# Designing a nanobody against TonB

A tryptophan, the only one in the target's sequence, sits in a loop at the binding site, near a pair of prolines and several lysines. The target is protein TonB from Parvularcula, possibly just one domain of it, and the binder is a 116-residue nanobody. Nothing here has been assayed: every structure and every effect on binding is a model's prediction.

Target sequence: MISTKKSARASIPAALAAVFLGSVGSSFAMAQEPALVKAVPPEYPRAAERRDLEGEVIVSIVVGDDGSVSSATVVSATPPGIFDTAATRAVQRWKFEPGKPATLTKKIQFKLTG

Starting binder: EVKLVESGGGLVQPGGSLRLSCAASGSSFIFLLMGWYRQTPGKQRDLVADIQYNGETNYGDSVKGRFTISRDNTKNTVYLQMNSLKPEDTAVYYCYGFSSRFEAYWGQGTQVTVSS

Backbone model:
């Protein structure tokens, strides 16, 4: 009876929570991605533009220590095979802030303006 | 809804100048990149110039030294000062923006005509 209540209190109690409310702002900072400091827009594929096709590509991006993109890999594309290369070519030219190596997942949208 | 609205196009004599403006409205996010492309009939859009949020610029080879891009981040507005205009600069000039949400936006275009 008493031991089950102890384990619940021991794991989460106010002492742990109280100290960490001040530190919880750090957990938001721990979600910090490297900022994108230089963008290169994807080129709209001409065949897709002629057909009024729109879509999106989800890209996995490996950012190195110097902020460069070391890898850009298509996770998924809608429609497949249409925008993939345009997305990865653009992403490979992006620059992120140095010193925050990471693997990011980003959605690149291809929309026509009319 | 986000809109890019171009202004400042028109007819000018060779050697003349024009200043294009493009304002983004309806946006609460940052444009990482803003810039200008141009298109002549039957050809693809070519980069004229673009400018990063931090002010870093990039120019097409044919306009270097004649065109100057700038931006006012407080107004979400990009400008293109076009000097020493030539007949080959005649085109529709399109504003574009690439947002912090990784979305590309294009304006409707403004005609620039340089007549000899």
């Amino acid at each position: 009876m008493i031991s089950t209540k102890k384990s619940a209190r021991a794991s989460i109690p106010a002492a742990l929570a109280a100290v960490f409310l001040g530190s919880v702002g750090s957990s938001f900072a721990m979600a910090q991605e490297p900022a994108l400091v230089k963008a290169v827009p994807p080129e709209y594929p001409r065949a897709a533009e002629r057909r009024d096709l729109e879509g999106e590509v989800i890209v996995s991006i490996v950012v190195g220590d110097d902020g460069s993109v070391s890898s850009a890999t298509v996770v998924s594309a809608t429609p497949p095979g249409i925008f993939d290369t345009a997305a990865t070519r653009a992403v490979q030219r992006w620059k992120f802030e140095p010193g925050k190596p990471a693997t990011l997942t980003k959605k690149i949208q291809f929309k026509l303006t009319g | 809804e986000v809109k890019l609205v171009e202004s400042g196009g028109g007819l000018v004599q060779p050697g003349g100048s024009l200043r294009l403006s493009c304002a983004a409205s309806g946006s609460s996010f940052i444009f990482l990149l803003m810039g200008w492309y141009r298109q002549t009939p039957g050809k693809q859009r070519d980069l004229v110039a673009d400018i990063q949020y931090n002010g870093e610029t990039n120019y097409g080879d044919s306009v270097k030294g004649r065109f100057t891009i700038s931006r006012d981040n407080t107004k979400n507005t990009v400008y293109l000062q076009m000097n020493s205009l030539k007949p080959e600069d005649t085109a529709v000039y399109y504003c574009y923006g690439f947002s912090s949400r990784f979305e590309a936006y294009w304006g409707q275009g403004t005609q620039v005509t340089v007549s000899s």

Residues are numbered sequentially along each chain, without an antibody numbering scheme. Each design makes substitutions in the binder and is compared with the parent sequence, meaning the best one so far.

## Phe98 to Lys and Phe102 to Tyr

Q: Does changing Phe98 to Lys and Phe102 to Tyr improve on the parent sequence?

A: No, it is a predicted step backward. Both CDR3 rings lie against the target's Trp94, with Phe98 also meeting Ala39 and Pro42, and Phe102 meeting Leu36 and Lys106. The variant cannot be placed reliably. A charged lysine seems ill suited to this largely nonpolar patch, but the two substitutions are not separated.

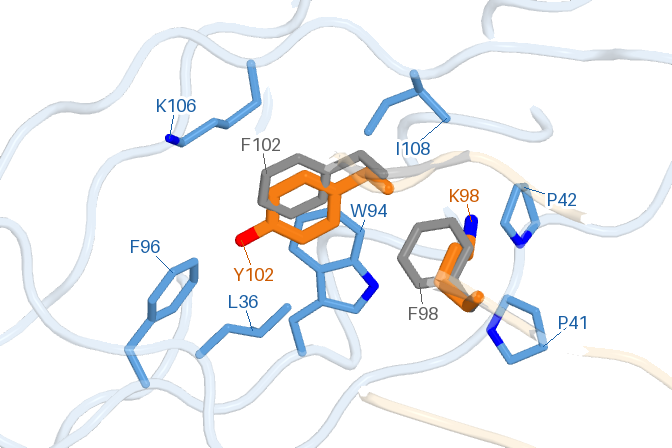
Phe98 to Lys and Phe102 to Tyr, overlaid on the parent's pose near the target's Pro42, Trp94 and Lys106, with old side chains gray, new ones orange and target residues blue. Each close-up shows one of several predicted models, with close polar atoms joined by dashes; the text goes by what most predictions agree on, which may be fewer bonds.

## Ser28 to Thr

Q: What does Ser28 to Thr do to binding?

A: It leaves predicted binding about the same. The binder settles somewhat differently, but neither residue at this CDR1 position keeps hold of the target. The parent sequence stays.

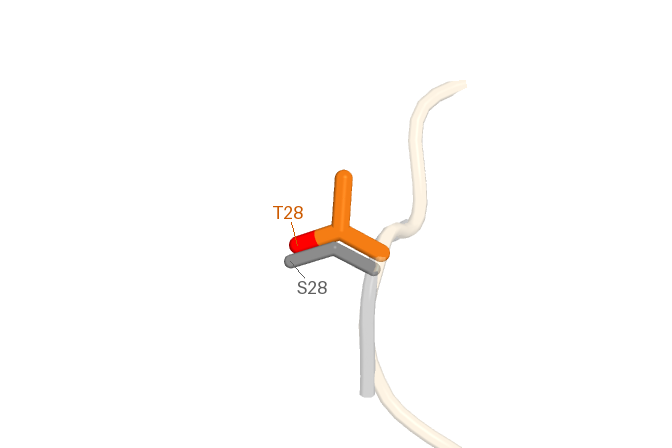
Ser28 to Thr, with the old binder overlaid on the new pose and no target residue close enough to draw.

## Phe102 to Asn

Q: Would Phe102 to Asn help or hurt the interaction?

A: It is predicted to hurt. The ring that covers the target's Leu36, Trp94 and Lys106 gives way to a small polar amide, and no dependable binding arrangement emerges. This lone substitution suggests that the position needs a broad, mostly nonpolar surface.

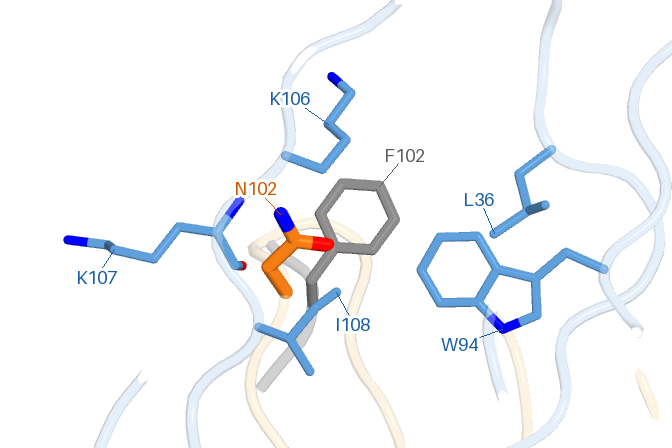
Phe102 to Asn, overlaid on the parent's pose near the target's Leu36, Trp94 and Lys106.

## Tyr96 to Arg and Phe98 to Gln

Q: Before I order Tyr96 to Arg with Phe98 to Gln, does the pair hurt binding?

A: Yes, predicted binding suffers. In CDR3, Tyr96 rests on the target's Pro41, and Phe98 on Ala39, Pro42 and Trp94. Aromatic rings fit well against proline, so losing both to flexible polar chains plausibly costs packing. The variant's placement is too uncertain to confirm this.

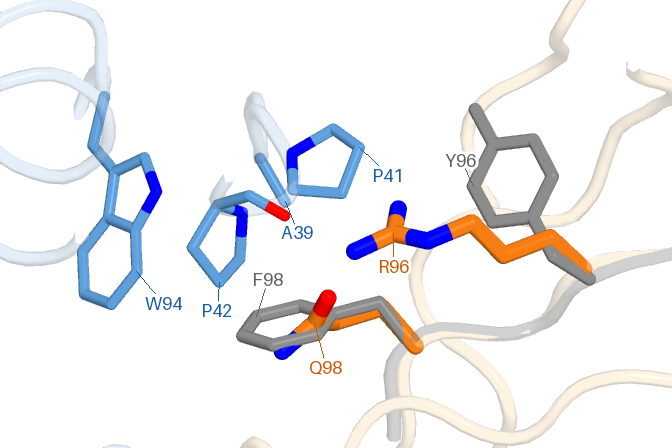
Tyr96 to Arg and Phe98 to Gln, overlaid on the parent's pose near the target's Ala39, Pro41, Pro42 and Trp94.

## Leu33 to Ile and Glu103 to Asp

Q: Is the design with Leu33 to Ile and Glu103 to Asp an improvement?

A: No, it is computed to bind less well. Leu33 in CDR1 touches the target's Pro41, and Glu103 in CDR3 touches Gln109. One substitution moves a branch toward the backbone and the other shortens an acid. With no trustworthy model of the complex, either could be responsible.

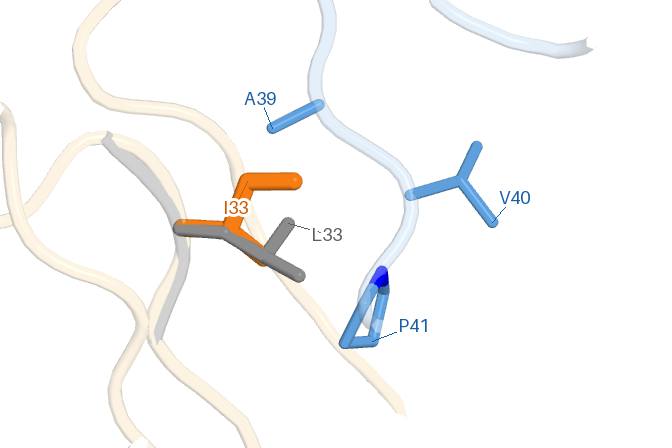
Leu33 to Ile, overlaid on the parent's pose near the target's Ala39, Val40 and Pro41.

## Leu33 to Ser

Q: How does Leu33 to Ser affect binding?

A: Predicted binding is essentially unchanged. Serine gives up the target's Pro41 but nestles against Ala39 and hydrogen-bonds to its backbone. The binder's Phe98 now reaches Pro41, Ala104 reaches Pro42, and Arg45 forms a salt bridge with the target's Glu49. Meanwhile the binder's Glu56 loses its salt bridge to Lys38, and Trp106 leaves Thr113. Gains and losses appear to cancel, and the parent sequence stays.

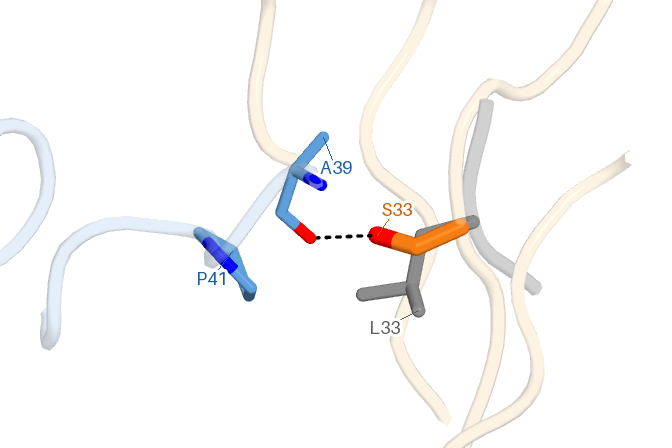
Leu33 to Ser beside the target's Ala39 and Pro41.

## Leu33 to Phe and Glu56 to Ser

Q: Would Leu33 to Phe with Glu56 to Ser help or hurt?

A: Neither, really, according to the prediction. A larger ring replaces the leucine at the target's Pro41, and CDR2 loses the acid that pairs with the target's Lys38. The variant's position is uncertain, so contacts cannot explain the tie. It is not carried forward.

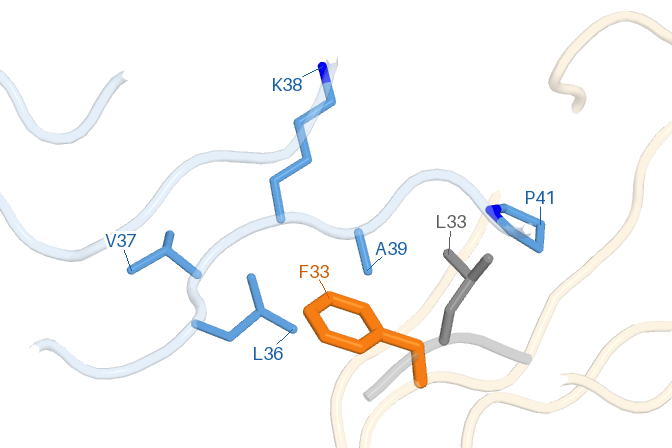
Leu33 to Phe near the target's Lys38, Ala39 and Pro41.

## Phe29 to Ser and Phe98 to Tyr

Q: If I order Phe29 to Ser with Phe98 to Tyr, will binding suffer?

A: No, it is predicted to improve greatly, and this becomes the parent sequence. Position 29 in CDR1 has no lasting target contact with either residue. Tyr98 keeps the target's Ala39 and Pro42 and trades Trp94 for Pro41, so its ring spans the proline pair. Elsewhere, the binder's Leu32 leaves Leu36 and Trp106 leaves Thr113. A better fit on the prolines is a plausible cause, although Ser29 may contribute indirectly.

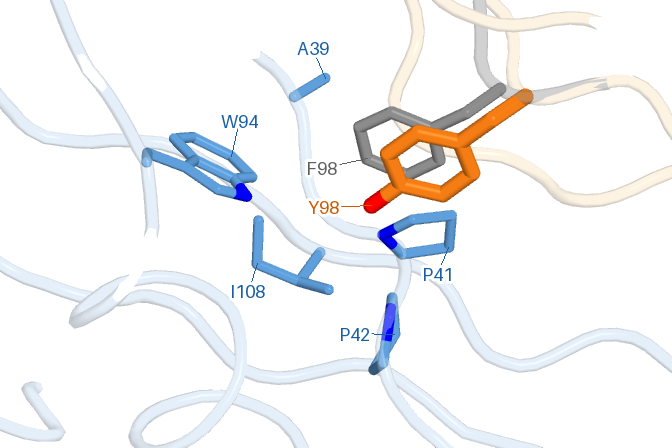
Phe98 to Tyr beside the target's Ala39, Pro41, Pro42 and Trp94.

## Leu32 to Ile

Q: Does Leu32 to Ile improve on the new parent sequence?

A: No, it is a large predicted step backward. Leu32 in CDR1 now rests on the target's Ala39. Isoleucine touches Lys38 as well, but the binder moves, and the target's Gln109 loses both its backbone hydrogen bond with Phe102 and its contact with Glu103. Branching next to the backbone may force a local fit that pulls CDR3 out of place.

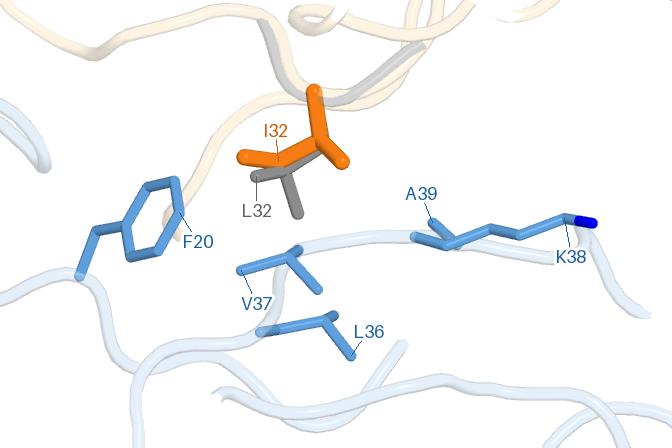
Leu32 to Ile, with the old binder overlaid on the new pose near the target's Leu36, Lys38 and Ala39.

## Glu56 to Arg and Arg101 to Tyr

Q: What do Glu56 to Arg and Arg101 to Tyr do to binding?

A: They sharply impair predicted binding. Glu56 pairs with the target's Lys38, while Arg101 in CDR3 only grazes Lys107 and Gln109. The variant finds no convincing placement. Since the design containing Ser56 held level, repulsion between Arg56 and Lys38 is a likelier explanation than the lost salt bridge alone. Tyr101 may also share the blame.

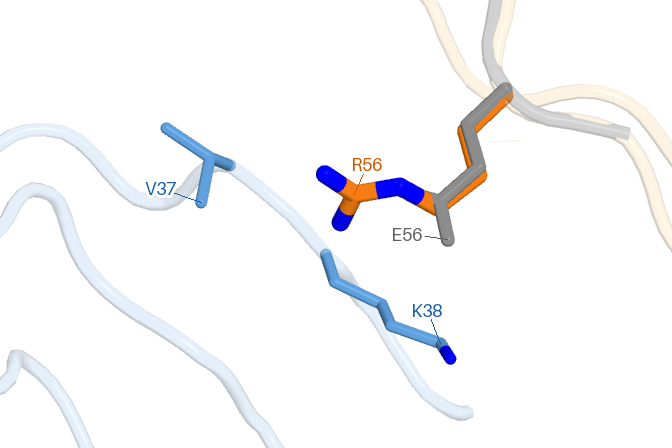
Glu56 to Arg, overlaid on the parent's pose near the target's Val37 and Lys38.

## Phe31 to Trp and Tyr98 to Phe

Q: Would Phe31 to Trp with Tyr98 to Phe help or hurt?

A: The pair is predicted to hurt badly. Neither ring at position 31 in CDR1 engages the target consistently. The binder reorients, and Phe98 sits on the target's Ala39 and Trp94, away from both prolines. That fits a preference for tyrosine here, though the bulkier Trp31 could also disturb its own loop.

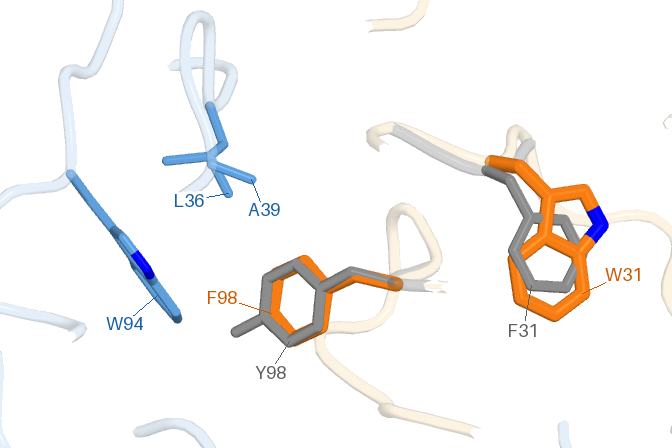
Phe31 to Trp and Tyr98 to Phe, with the old binder overlaid on the new pose near the target's Leu36, Ala39 and Trp94.

## Glu103 to Thr

Q: Before Glu103 to Thr goes on the order sheet, does it hurt binding?

A: No, it is predicted to help, and it joins the parent sequence. Glutamate merely leans on the target's Gln109, whereas threonine hydrogen-bonds to it and touches Lys111. The binder's Arg101 also gains a backbone hydrogen bond to Gln109. A compact hydroxyl-bearing side chain appears to seat CDR3 better against this strand.

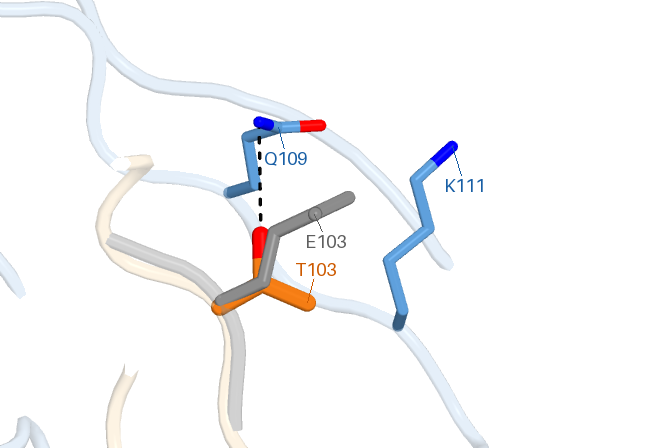
Glu103 to Thr beside the target's Gln109 and Lys111.

## Leu33 to Asn and Tyr98 to Phe

Q: Is the design with Leu33 to Asn and Tyr98 to Phe an improvement?

A: No, its predicted binding is far weaker. Asn33 keeps the target's Pro41 and adds a hydrogen bond to the Ala39 backbone, while Phe98 trades Pro41 for Trp94. The binder's Thr103 and Ala104 gain contacts at the target's Gln109, and Ala104 at Pro42, but Arg101 loses its bond to Gln109. New contacts evidently need not mean a better design. Both returns to Phe98 fare badly, which points toward tyrosine without isolating it.

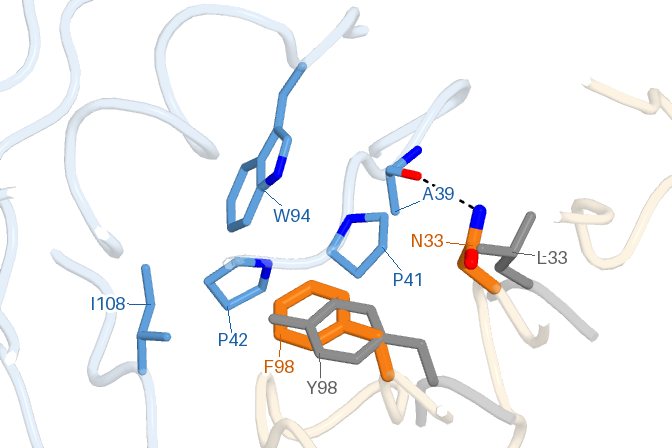
Leu33 to Asn and Tyr98 to Phe beside the target's Ala39, Pro41, Pro42 and Trp94.

## Arg101 to Asn

Q: What effect does Arg101 to Asn have on binding?

A: It leaves modelled binding about level. Both residues make the backbone hydrogen bond to the target's Gln109, so arginine's length and charge seem to add little. The parent sequence keeps Arg101.

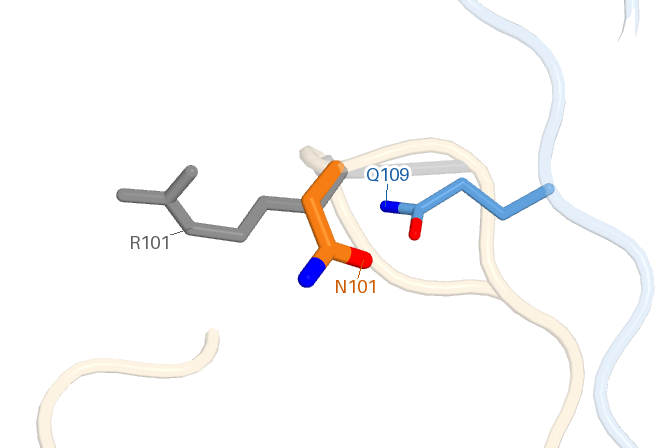
Arg101 to Asn beside the target's Gln109.

## Asn54 to Gly and Phe102 to Tyr

Q: Would Asn54 to Gly with Phe102 to Tyr help or hurt?

A: The pair is predicted to help, and both substitutions enter the parent sequence. Asn54 in CDR2 only brushes the target's Val37, and glycine makes no persistent contact. Tyr102, like the phenylalanine before it, lies against the target's Trp94, Lys106 and Ile108 and hydrogen-bonds to Gln109, backbone to backbone. These contacts do not explain the gain. Tyrosine's acceptance here does suggest that Lys98 was the trouble in the first design, although the surrounding sequence differs.

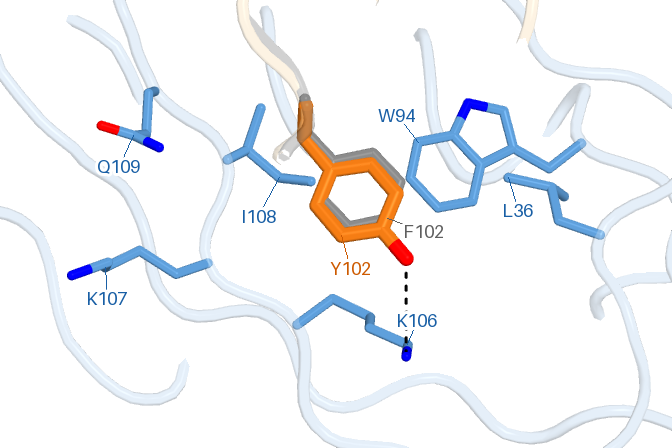
Phe102 to Tyr beside the target's Trp94, Lys106, Ile108 and Gln109.

## Leu33 to Ile

Q: If I order Leu33 to Ile on its own, does it hurt binding?

A: Yes, predicted binding suffers, and Leu33 stays. Isoleucine keeps the target's Pro41 and adds Ala39, so lost contact at this position is not the explanation. Its branch next to the backbone may fit poorly, which would agree with the earlier Ile33 design and with the tolerance of serine and, in a paired change, phenylalanine.

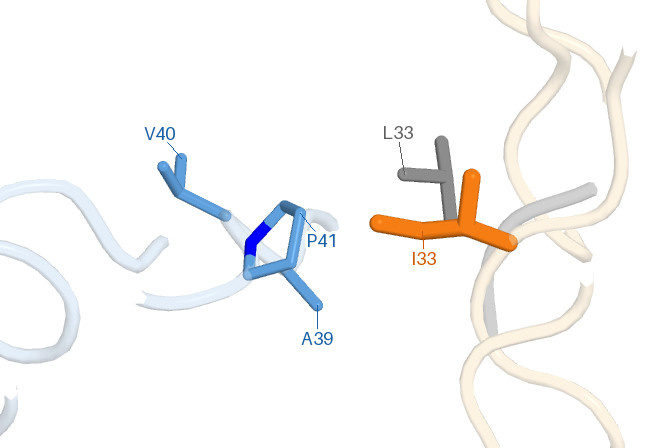
Leu33 to Ile beside the target's Ala39, Val40 and Pro41.

## The resulting design

The best design carries Phe29 to Ser, Asn54 to Gly, Phe98 to Tyr, Phe102 to Tyr and Glu103 to Thr. It is predicted to bind far better than the starting binder, with a confidently modelled interface.

Final binder: EVKLVESGGGLVQPGGSLRLSCAASGSSSIFLLMGWYRQTPGKQRDLVADIQYGGETNYGDSVKGRFTISRDNTKNTVYLQMNSLKPEDTAVYYCYGYSSRYTAYWGQGTQVTVSS

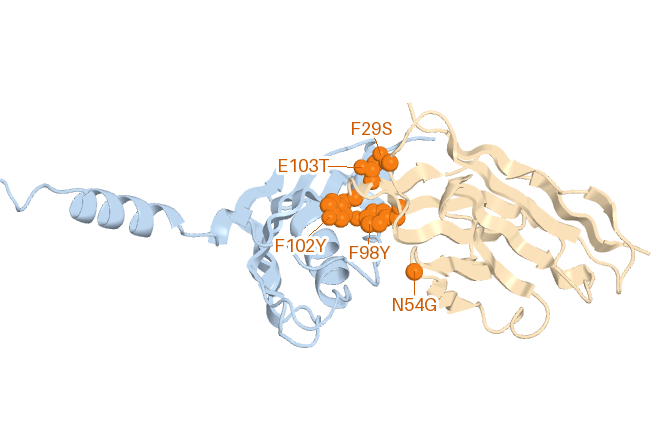
The whole final complex, with the target pale blue, the binder pale orange and the side chains that differ from the start as orange spheres.

## What this target wants from a binder

The predictions favor aromatic CDR3 side chains on the target's nonpolar surfaces. Tyr96 covers Pro41, Tyr98 spans Pro41 and Pro42, and Tyr102 lies against Trp94, Lys106 and Ile108. Tyrosine looks preferable at 98, though it was never changed alone.

Along the target's strand, they favor backbone hydrogen bonds from binder positions 101 and 102 to Gln109, reinforced by the hydroxyl of Thr103. Position 101 accepts arginine or asparagine.

At the target's Lys38 to Pro41 loop, the favored design keeps leucines at 32 and 33, Gln52 bonded to the Ala39 backbone, and Glu56 paired with Lys38, although that salt bridge seems dispensable.

The predictions argue against isoleucine at 32 or 33 and asparagine at 102. Less certainly, because these came in pairs, they also disfavor flexible polar or charged replacements for the rings at 96 and 98, and a positive charge at 56 facing the target's Lys38.